# Mutations at the interface of a minibinder and a hydrolase-like domain

A lone phenylalanine sat among the prolines, glycines and basic residues of the binding site on the target, a KANL3/Tex30 alpha/beta hydrolase-like domain-containing protein from Actinomycetota. All structures and binding effects described here came from prediction, not measurement.

Target sequence: MKPKGLILFHGAGGNRDHGTFLDIERLIDIPILRYNFAYREANAKRPPPRADRLIEEVGEVAASFAEKLSVPQSSLVIGGRSMGGRVASMAVANGLPARGLVLLSYPFHPPGKPESLRVNHLHRIRRPTILISGDRDPFGSPQLLRHYAKWISSEVSIHILDGQNHNPKDTSKIIGPLFKWLYSLR

Starting 67-residue binder: MDDDFDDLSKSEKKELFKKAKKAIAKMKKIAKKDKDYSNFNEDEFDFYYNVLISLGNGKVKPKDIEI

Modelled complex:
Amino acid sequence: MKPKGLILFHGAGGNRDHGTFLDIERLIDIPILRYNFAYREANAKRPPPRADRLIEEVGEVAASFAEKLSVPQSSLVIGGRSMGGRVASMAVANGLPARGLVLLSYPFHPPGKPESLRVNHLHRIRRPTILISGDRDPFGSPQLLRHYAKWISSEVSIHILDGQNHNPKDTSKIIGPLFKWLYSLR
Amino acid sequence: MDDDFDDLSKSEKKELFKKAKKAIAKMKKIAKKDKDYSNFNEDEFDFYYNVLISLGNGKVKPKDIEI
């Protein structure tokens, strides 16, 4: 089924105006929602609440955007950068309908604590997923990414960006793979 | 917008950086005391980690804020 829309959730310190999100909206020809979580709208200097509140918000936003577009939620691709992608992936693992999942710089563990893994929900993800991360990302090595991507119970597309950290600067290296992957979901 | 905190003033960035240093120090203490990390907010850590890396002008490295 062709994707009817895409929702992008920002990372812990980010917002809807992240340059990658703006470039995705400009260059990819489907309805795009760049979403600001409520805590970010309230105060840019505050840390996010616990993940279960954000997961609930992801579900509400997905339902609202699907209604606005008059499409089923299962036709929407959802995801985001860092925390935003992780929270979206947890919502999908919990049963939120989606066409596919976009994980930009997925934060597998806190830097310096590789044993503290954020992967337990991945085996419950049954939707096509794309992972795009820098090879120098302190939140997760290429080896960890390739290993835990296999836990996802669906097709996974993996793109590791040479010379990039947790916030890749060259959005062209993200847009190309993302566009090809979205097109492949026909 | 290239950085997560571009919408903050220089004064707000200085305040946030100081707050992040204090928060990371407290979170390290919690991580040491809480063997199962049940009292540790992962996303709060990632937020303040990103503050320190983004606003530290290259002077703060990932190893300086490891838990």

## The binder's second helix

The first mutant changed binder Tyr49, which lay against target Pro111 and Phe139, to Lys. With this mutation, the complex was predicted to be far less stable than with the starting design. No reliable binding geometry emerged; a flexible, charged lysine was probably a poor substitute for a ring against these nonpolar residues.

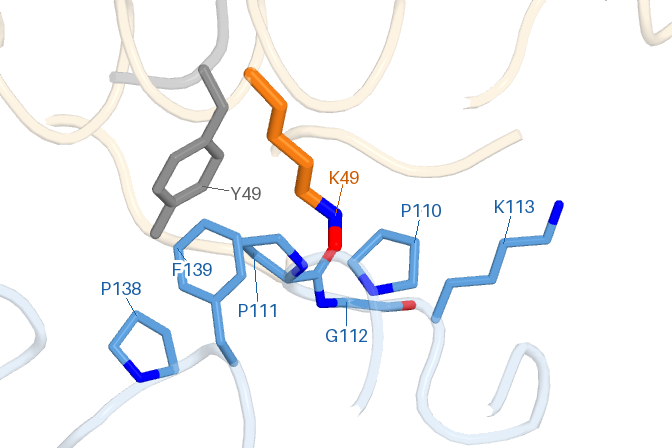
Binder Tyr49 to Lys near target Pro111 and Phe139, with the old side chain gray, the new one orange and target residues blue. Each close-up shows one of several predicted models, with close polar atoms joined by dashes; the discussion ignores those that don't recur across predictions.

Binder Asp43 to Trp replaced a residue that touched target Pro48 and Met83 and formed a salt bridge with Arg86. This mutant was predicted to bind more loosely than the starting design. Its placement was uncertain, and the indole may have been too bulky for the space.

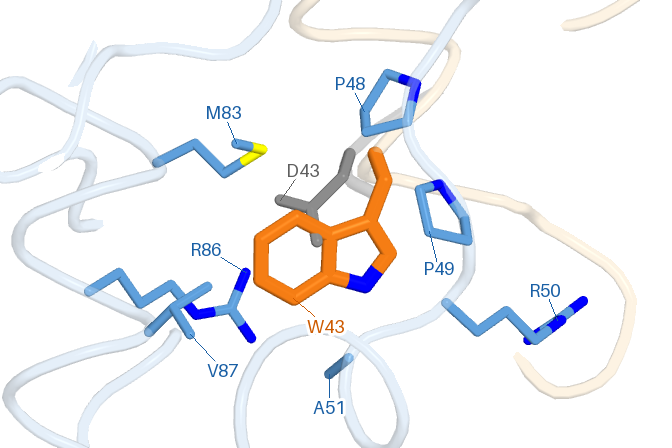
Binder Asp43 to Trp, with target Pro48, Met83 and Arg86.

Binder Asn39 to Asp altered a residue that only grazed target Arg50. The computed verdict was improved binding, and the mutation was carried forward. Asp39 made no persistent contact, and binder Tyr37 lost its hydrogen bond to target Lys113, so the contacts did not explain the gain. Longer-range attraction to the basic site may have contributed.

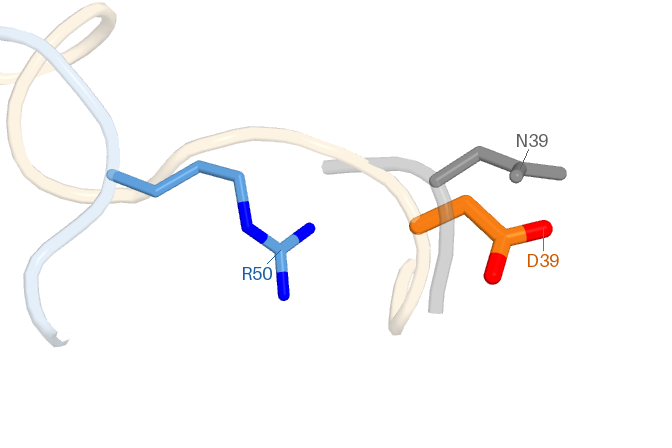
Binder Asn39 to Asp beside target Arg50.

## The terminal loops and the helical face

Three binder loop mutations came together: Phe5 to Leu, Glu66 to Lys and Ile67 to Val. On the target, Phe5 had touched Gly13, Glu66 had touched Pro111 and Gly112, and Ile67 had touched Lys113. When these were introduced, predicted binding fell far below that of the best design so far. The mutant could not be placed reliably. Repulsion between the new lysine and target Lys113 was plausible, but no mutation was isolated.

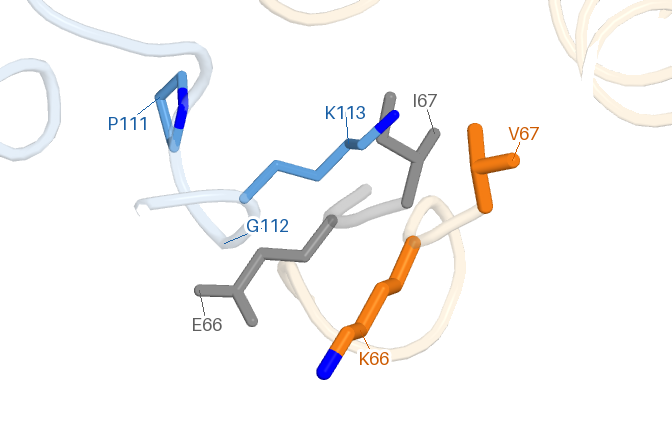
Binder Glu66 to Lys and Ile67 to Val, with target Pro111, Gly112 and Lys113.

Binder Glu44 to Met changed a second-helix residue resting on target Pro47. As a result, predicted affinity decreased sharply. No dependable arrangement was found, and the earlier contact did not explain the loss, since methionine can also lie against proline.

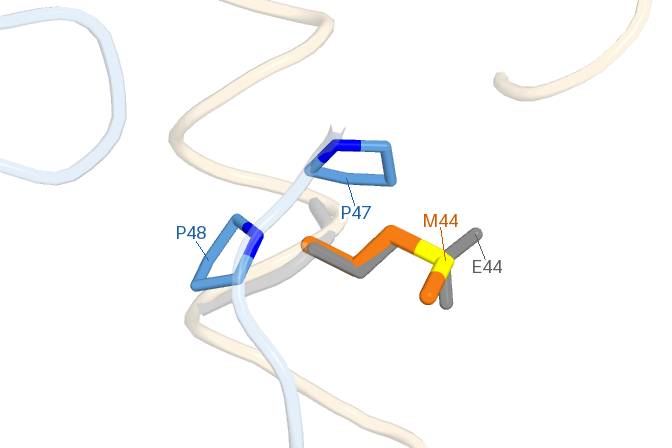
Binder Glu44 to Met, with target Pro47 and Pro48.

Binder Asp43 to Met revisited the position beside target Pro48, Met83 and Arg86. The change was modelled as stabilizing for binding and was retained alongside Asp39. Met43 kept both packing contacts without the salt bridge. Elsewhere, binder Phe45 reached target Pro111, and binder Asp4 exchanged its salt bridge to target Arg81 for backbone hydrogen bonds to Asn15 and Arg40, while binder Asp2 and Asn41 lost hydrogen bonds. A flexible nonpolar chain apparently suited this spot better than a carboxylate or a large ring.

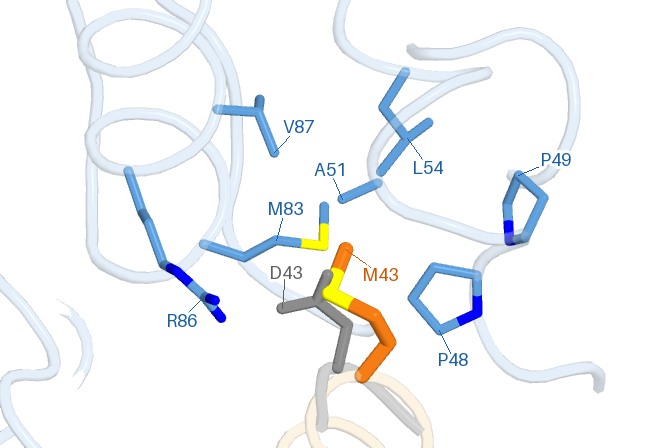
Binder Asp43 to Met among target Pro48, Ala51, Met83 and Arg86.

The next mutant combined binder Leu8 to Val, Glu12 to Arg and Glu42 to Gln. Loop residue Leu8 had touched target Lys45, first-helix Glu12 had formed a salt bridge with it, and second-helix Glu42 had paired with target Arg86 and Arg118. Given these mutations, the complex was expected to be much less stable. Val8 still touched the lysine, but Arg12 brought a like charge close to it, and Gln42 replaced its salt bridges with a hydrogen bond to target Arg118. Poorer charge matching was the likely combined cause.

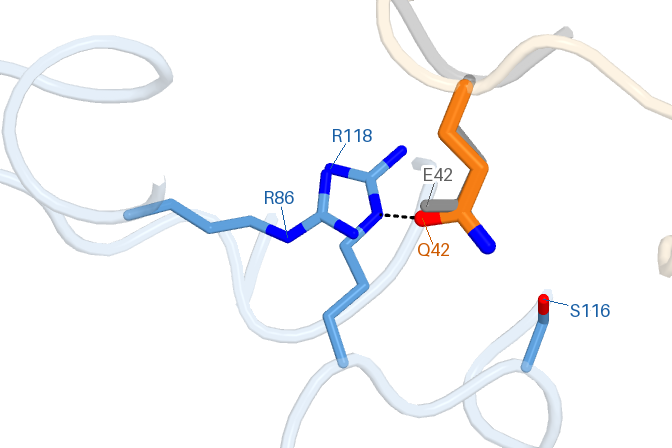
Binder Glu42 to Gln, with target Arg86, Ser116 and Arg118.

## The aromatic residues and their neighbours

Binder Tyr49 to Phe removed the hydroxyl from the ring contacting target Pro111 and Phe139. The mutant was predicted to bind far more loosely than the best design so far. It had no well-defined placement. Together with the lysine result, this suggested that tyrosine specifically mattered, although the contacts revealed no role for its hydroxyl.

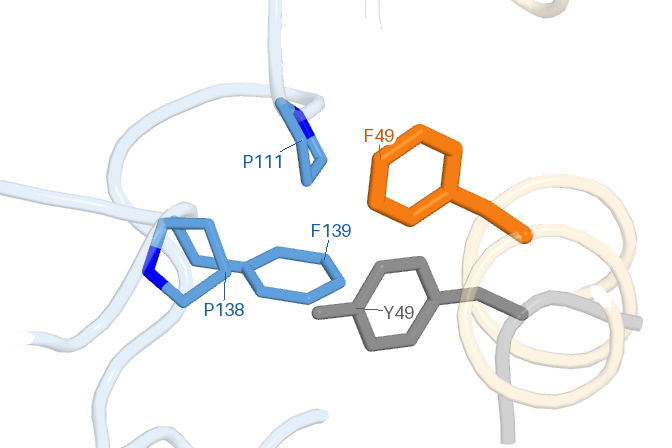
Binder Tyr49 to Phe, with target Pro111, Pro138 and Phe139.

Binder Glu44 to Met, Asp46 to Val and Phe47 to Met were combined in the second helix. Glu44 had rested on target Pro47, and Asp46 had paired with target Arg118 and touched Phe139. Phe47 had nestled against target Ala12, Gly13 and the loop from Lys45 to Pro48. The predicted verdict was greatly reduced binding. No reliable complex emerged. Because Met44 alone had already been very damaging, the cost of the other two mutations could not be judged.

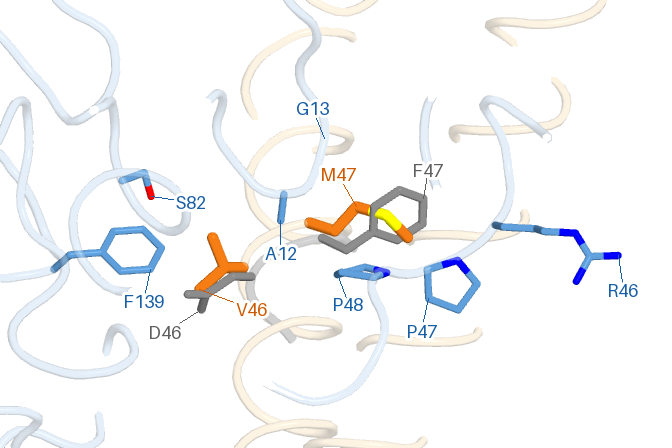
Binder Phe47 to Met and Asp46 to Val, with target Ala12, Gly13, Pro47 and Phe139.

Binder Phe47 to Tyr added a hydroxyl to the ring between the target's Gly13 and Pro47 loops. Once it was introduced, modelled binding was severely impaired. The binding geometry became uncertain, perhaps because this snug cleft offered the hydroxyl neither room nor a partner.

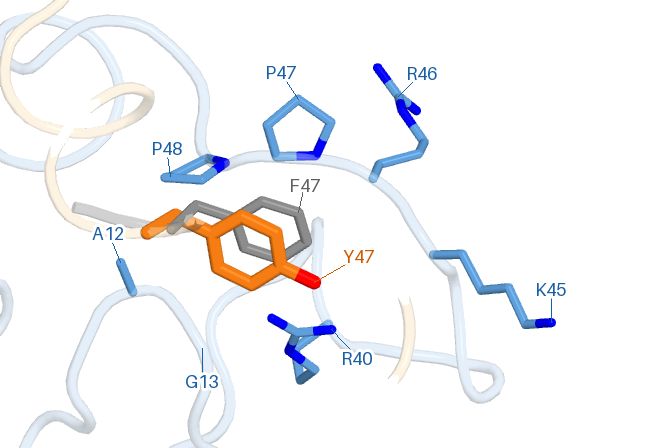
Binder Phe47 to Tyr, with target Ala12, Gly13 and Lys45 through Pro48.

Binder Asp46 to Gln neutralized the residue contacting target Arg118 and Phe139. Computed affinity decreased as a result. Gln46 lay against target Pro107 and Phe139, and binder Phe45 also reached the latter, but this packing apparently did not repay the lost salt bridge.

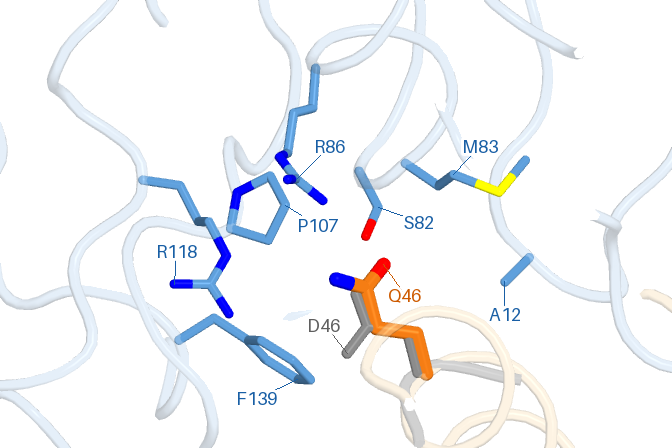
Binder Asp46 to Gln, with target Pro107, Arg118 and Phe139.

Binder Tyr48 to Asn replaced a ring that merely brushed target Pro47. The change was predicted to destabilize binding. Asn48 had no lasting target contact. With so little contact lost, asparagine's weak preference for helices offered one possible explanation.

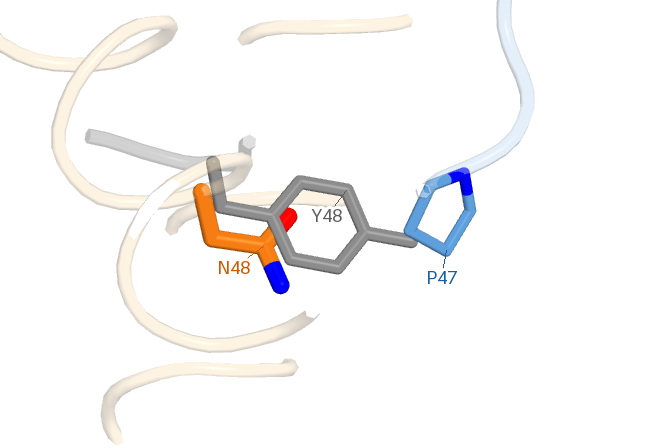
Binder Tyr48 to Asn beside target Pro47.

## The target's basic residues and flanking loops

Binder Leu16 to Phe, Glu42 to Lys, Met43 to Ile and Ile67 to Arg were introduced together. First-helix Leu16 had touched target Lys45, and Glu42 had paired with target Arg86 and Arg118. Met43 had contacted target Pro48 and Met83, while Ile67 had shared a backbone hydrogen bond with target Pro111. With this set, the complex was predicted to be far less stable. The mutant could not be positioned with confidence. A lysine facing two arginines was a plausible liability, although the four effects were inseparable.

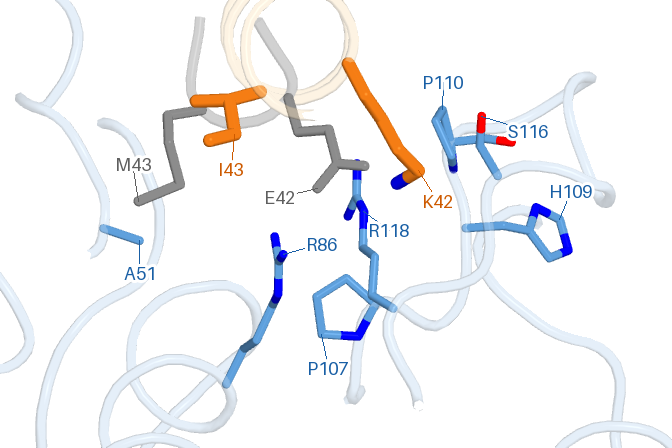
Binder Met43 to Ile and Glu42 to Lys, laid onto the earlier design's pose, with target Ala51, Arg86 and Arg118.

Another mutant combined binder Glu42 to Leu, Asp46 to Glu and Asn50 to Asp, all in the second helix. Both original acids had paired with target Arg118, Glu42 also with Arg86, and Asn50 had hydrogen-bonded to the backbone of target Ala12. The mutant was predicted to bind more tightly and became the best design so far. Leu42 lay against target Pro110 and Arg118, and Glu46 preserved the salt bridge to that arginine. Asp50 hydrogen-bonded to the backbone of target Gly13 and paired with Arg81. Binder Phe45 gained contact with target Phe139, while binder Tyr49 left target Pro111. The set probably benefited from adding nonpolar contact while relocating a negative charge.

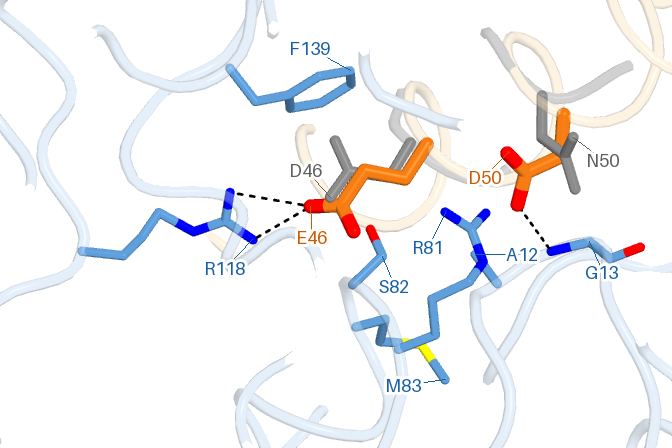
Binder Asp46 to Glu and Asn50 to Asp, with target Gly13, Arg81 and Arg118.

Binder Glu44 to Arg, Phe45 to Tyr, Glu66 to Ala and Ile67 to Leu followed. Glu44 had touched target Pro47, Phe45 had covered target Pro110, Pro111 and Phe139, and the terminal pair had lined the target loop from Pro110 to Lys113. The modelled verdict was improved binding, and all four were kept. Arg44 and Tyr45 retained their predecessors' partners. Ala66 and Leu67 stayed on the prolines but released target Gly112 and Lys113, and binder Leu8 gained contact with target Ala44. These modest shifts did not clearly explain the gain.

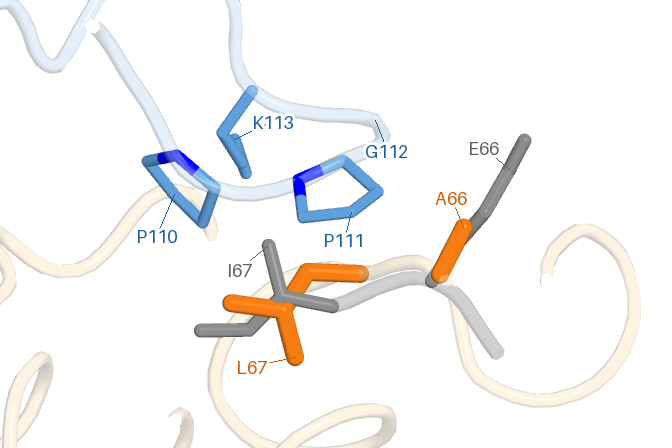
Binder Ile67 to Leu and Glu66 to Ala along target Pro110 through Lys113.

Binder Phe5 to Trp, Phe47 to Leu and Asp50 to Arg changed three residues that all touched target Gly13, including the ring in the cleft. When they were introduced, predicted binding was heavily impaired. The binder sat differently, with Trp5 making no consistent contact, Leu47 on target Pro114, and Arg50 on target Pro111 and Gly112. The mutations together had probably undone the anchoring around the cleft.

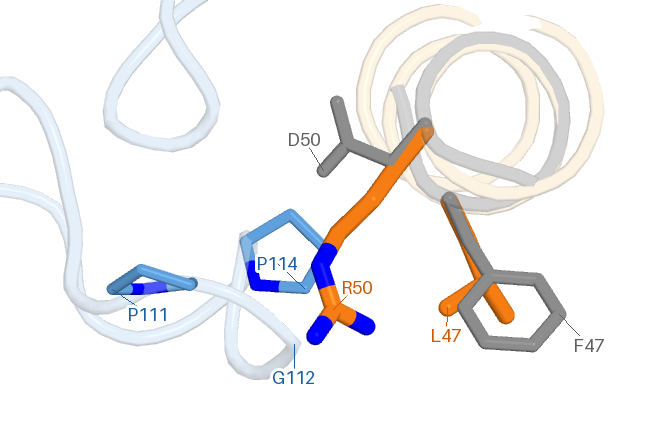
Binder Phe47 to Leu and Asp50 to Arg, with the old binder laid onto the new pose near target Pro111, Gly112 and Pro114.

## The complete interface

The best design overall carried Asp39, Leu42, Met43, Arg44, Tyr45, Glu46, Asp50, Ala66 and Leu67. Its interface was modelled confidently, and its predicted binding was far better than that of the starting design.

Final sequence: MDDDFDDLSKSEKKELFKKAKKAIAKMKKIAKKDKDYSDFNLMRYEFYYDVLISLGNGKVKPKDIAL

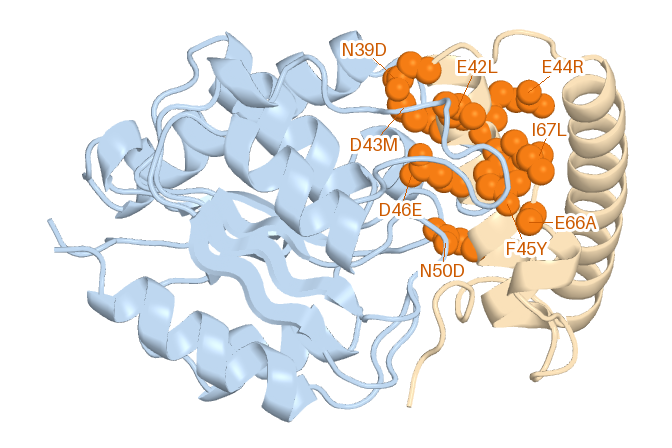
The final complex, with the target pale blue, the binder pale orange and side chains that differ from the start as orange spheres.

The predictions favored an interface carried by the binder's second helix, with Phe47 in the cleft between target Gly13 and Pro47, Tyr49 against target Phe139, and an aromatic residue at position 45 over target Pro110 and Pro111. They preferred flexible, nonpolar methionine at binder position 43 and tyrosine over asparagine at 48, and accepted leucine at 42 as part of a set. Binder position 44 accommodated glutamate or, in combination, arginine.

The predictions also favored acids facing the target's basic residues. In the final model, binder Glu46 paired with target Arg118, binder Asp39 with target Arg86 and Arg118, and binder Glu12 with target Lys45, while binder Asp50 held the backbone of target Gly13. In the binder, they argued against tryptophan at 43, methionine at 44, a neutral residue at 46, and even adding a hydroxyl at 47 or removing one at 49. Positive charges at 12, 42, 50, 66 and 67 also appeared unfavorable, although that evidence came only from combined mutations.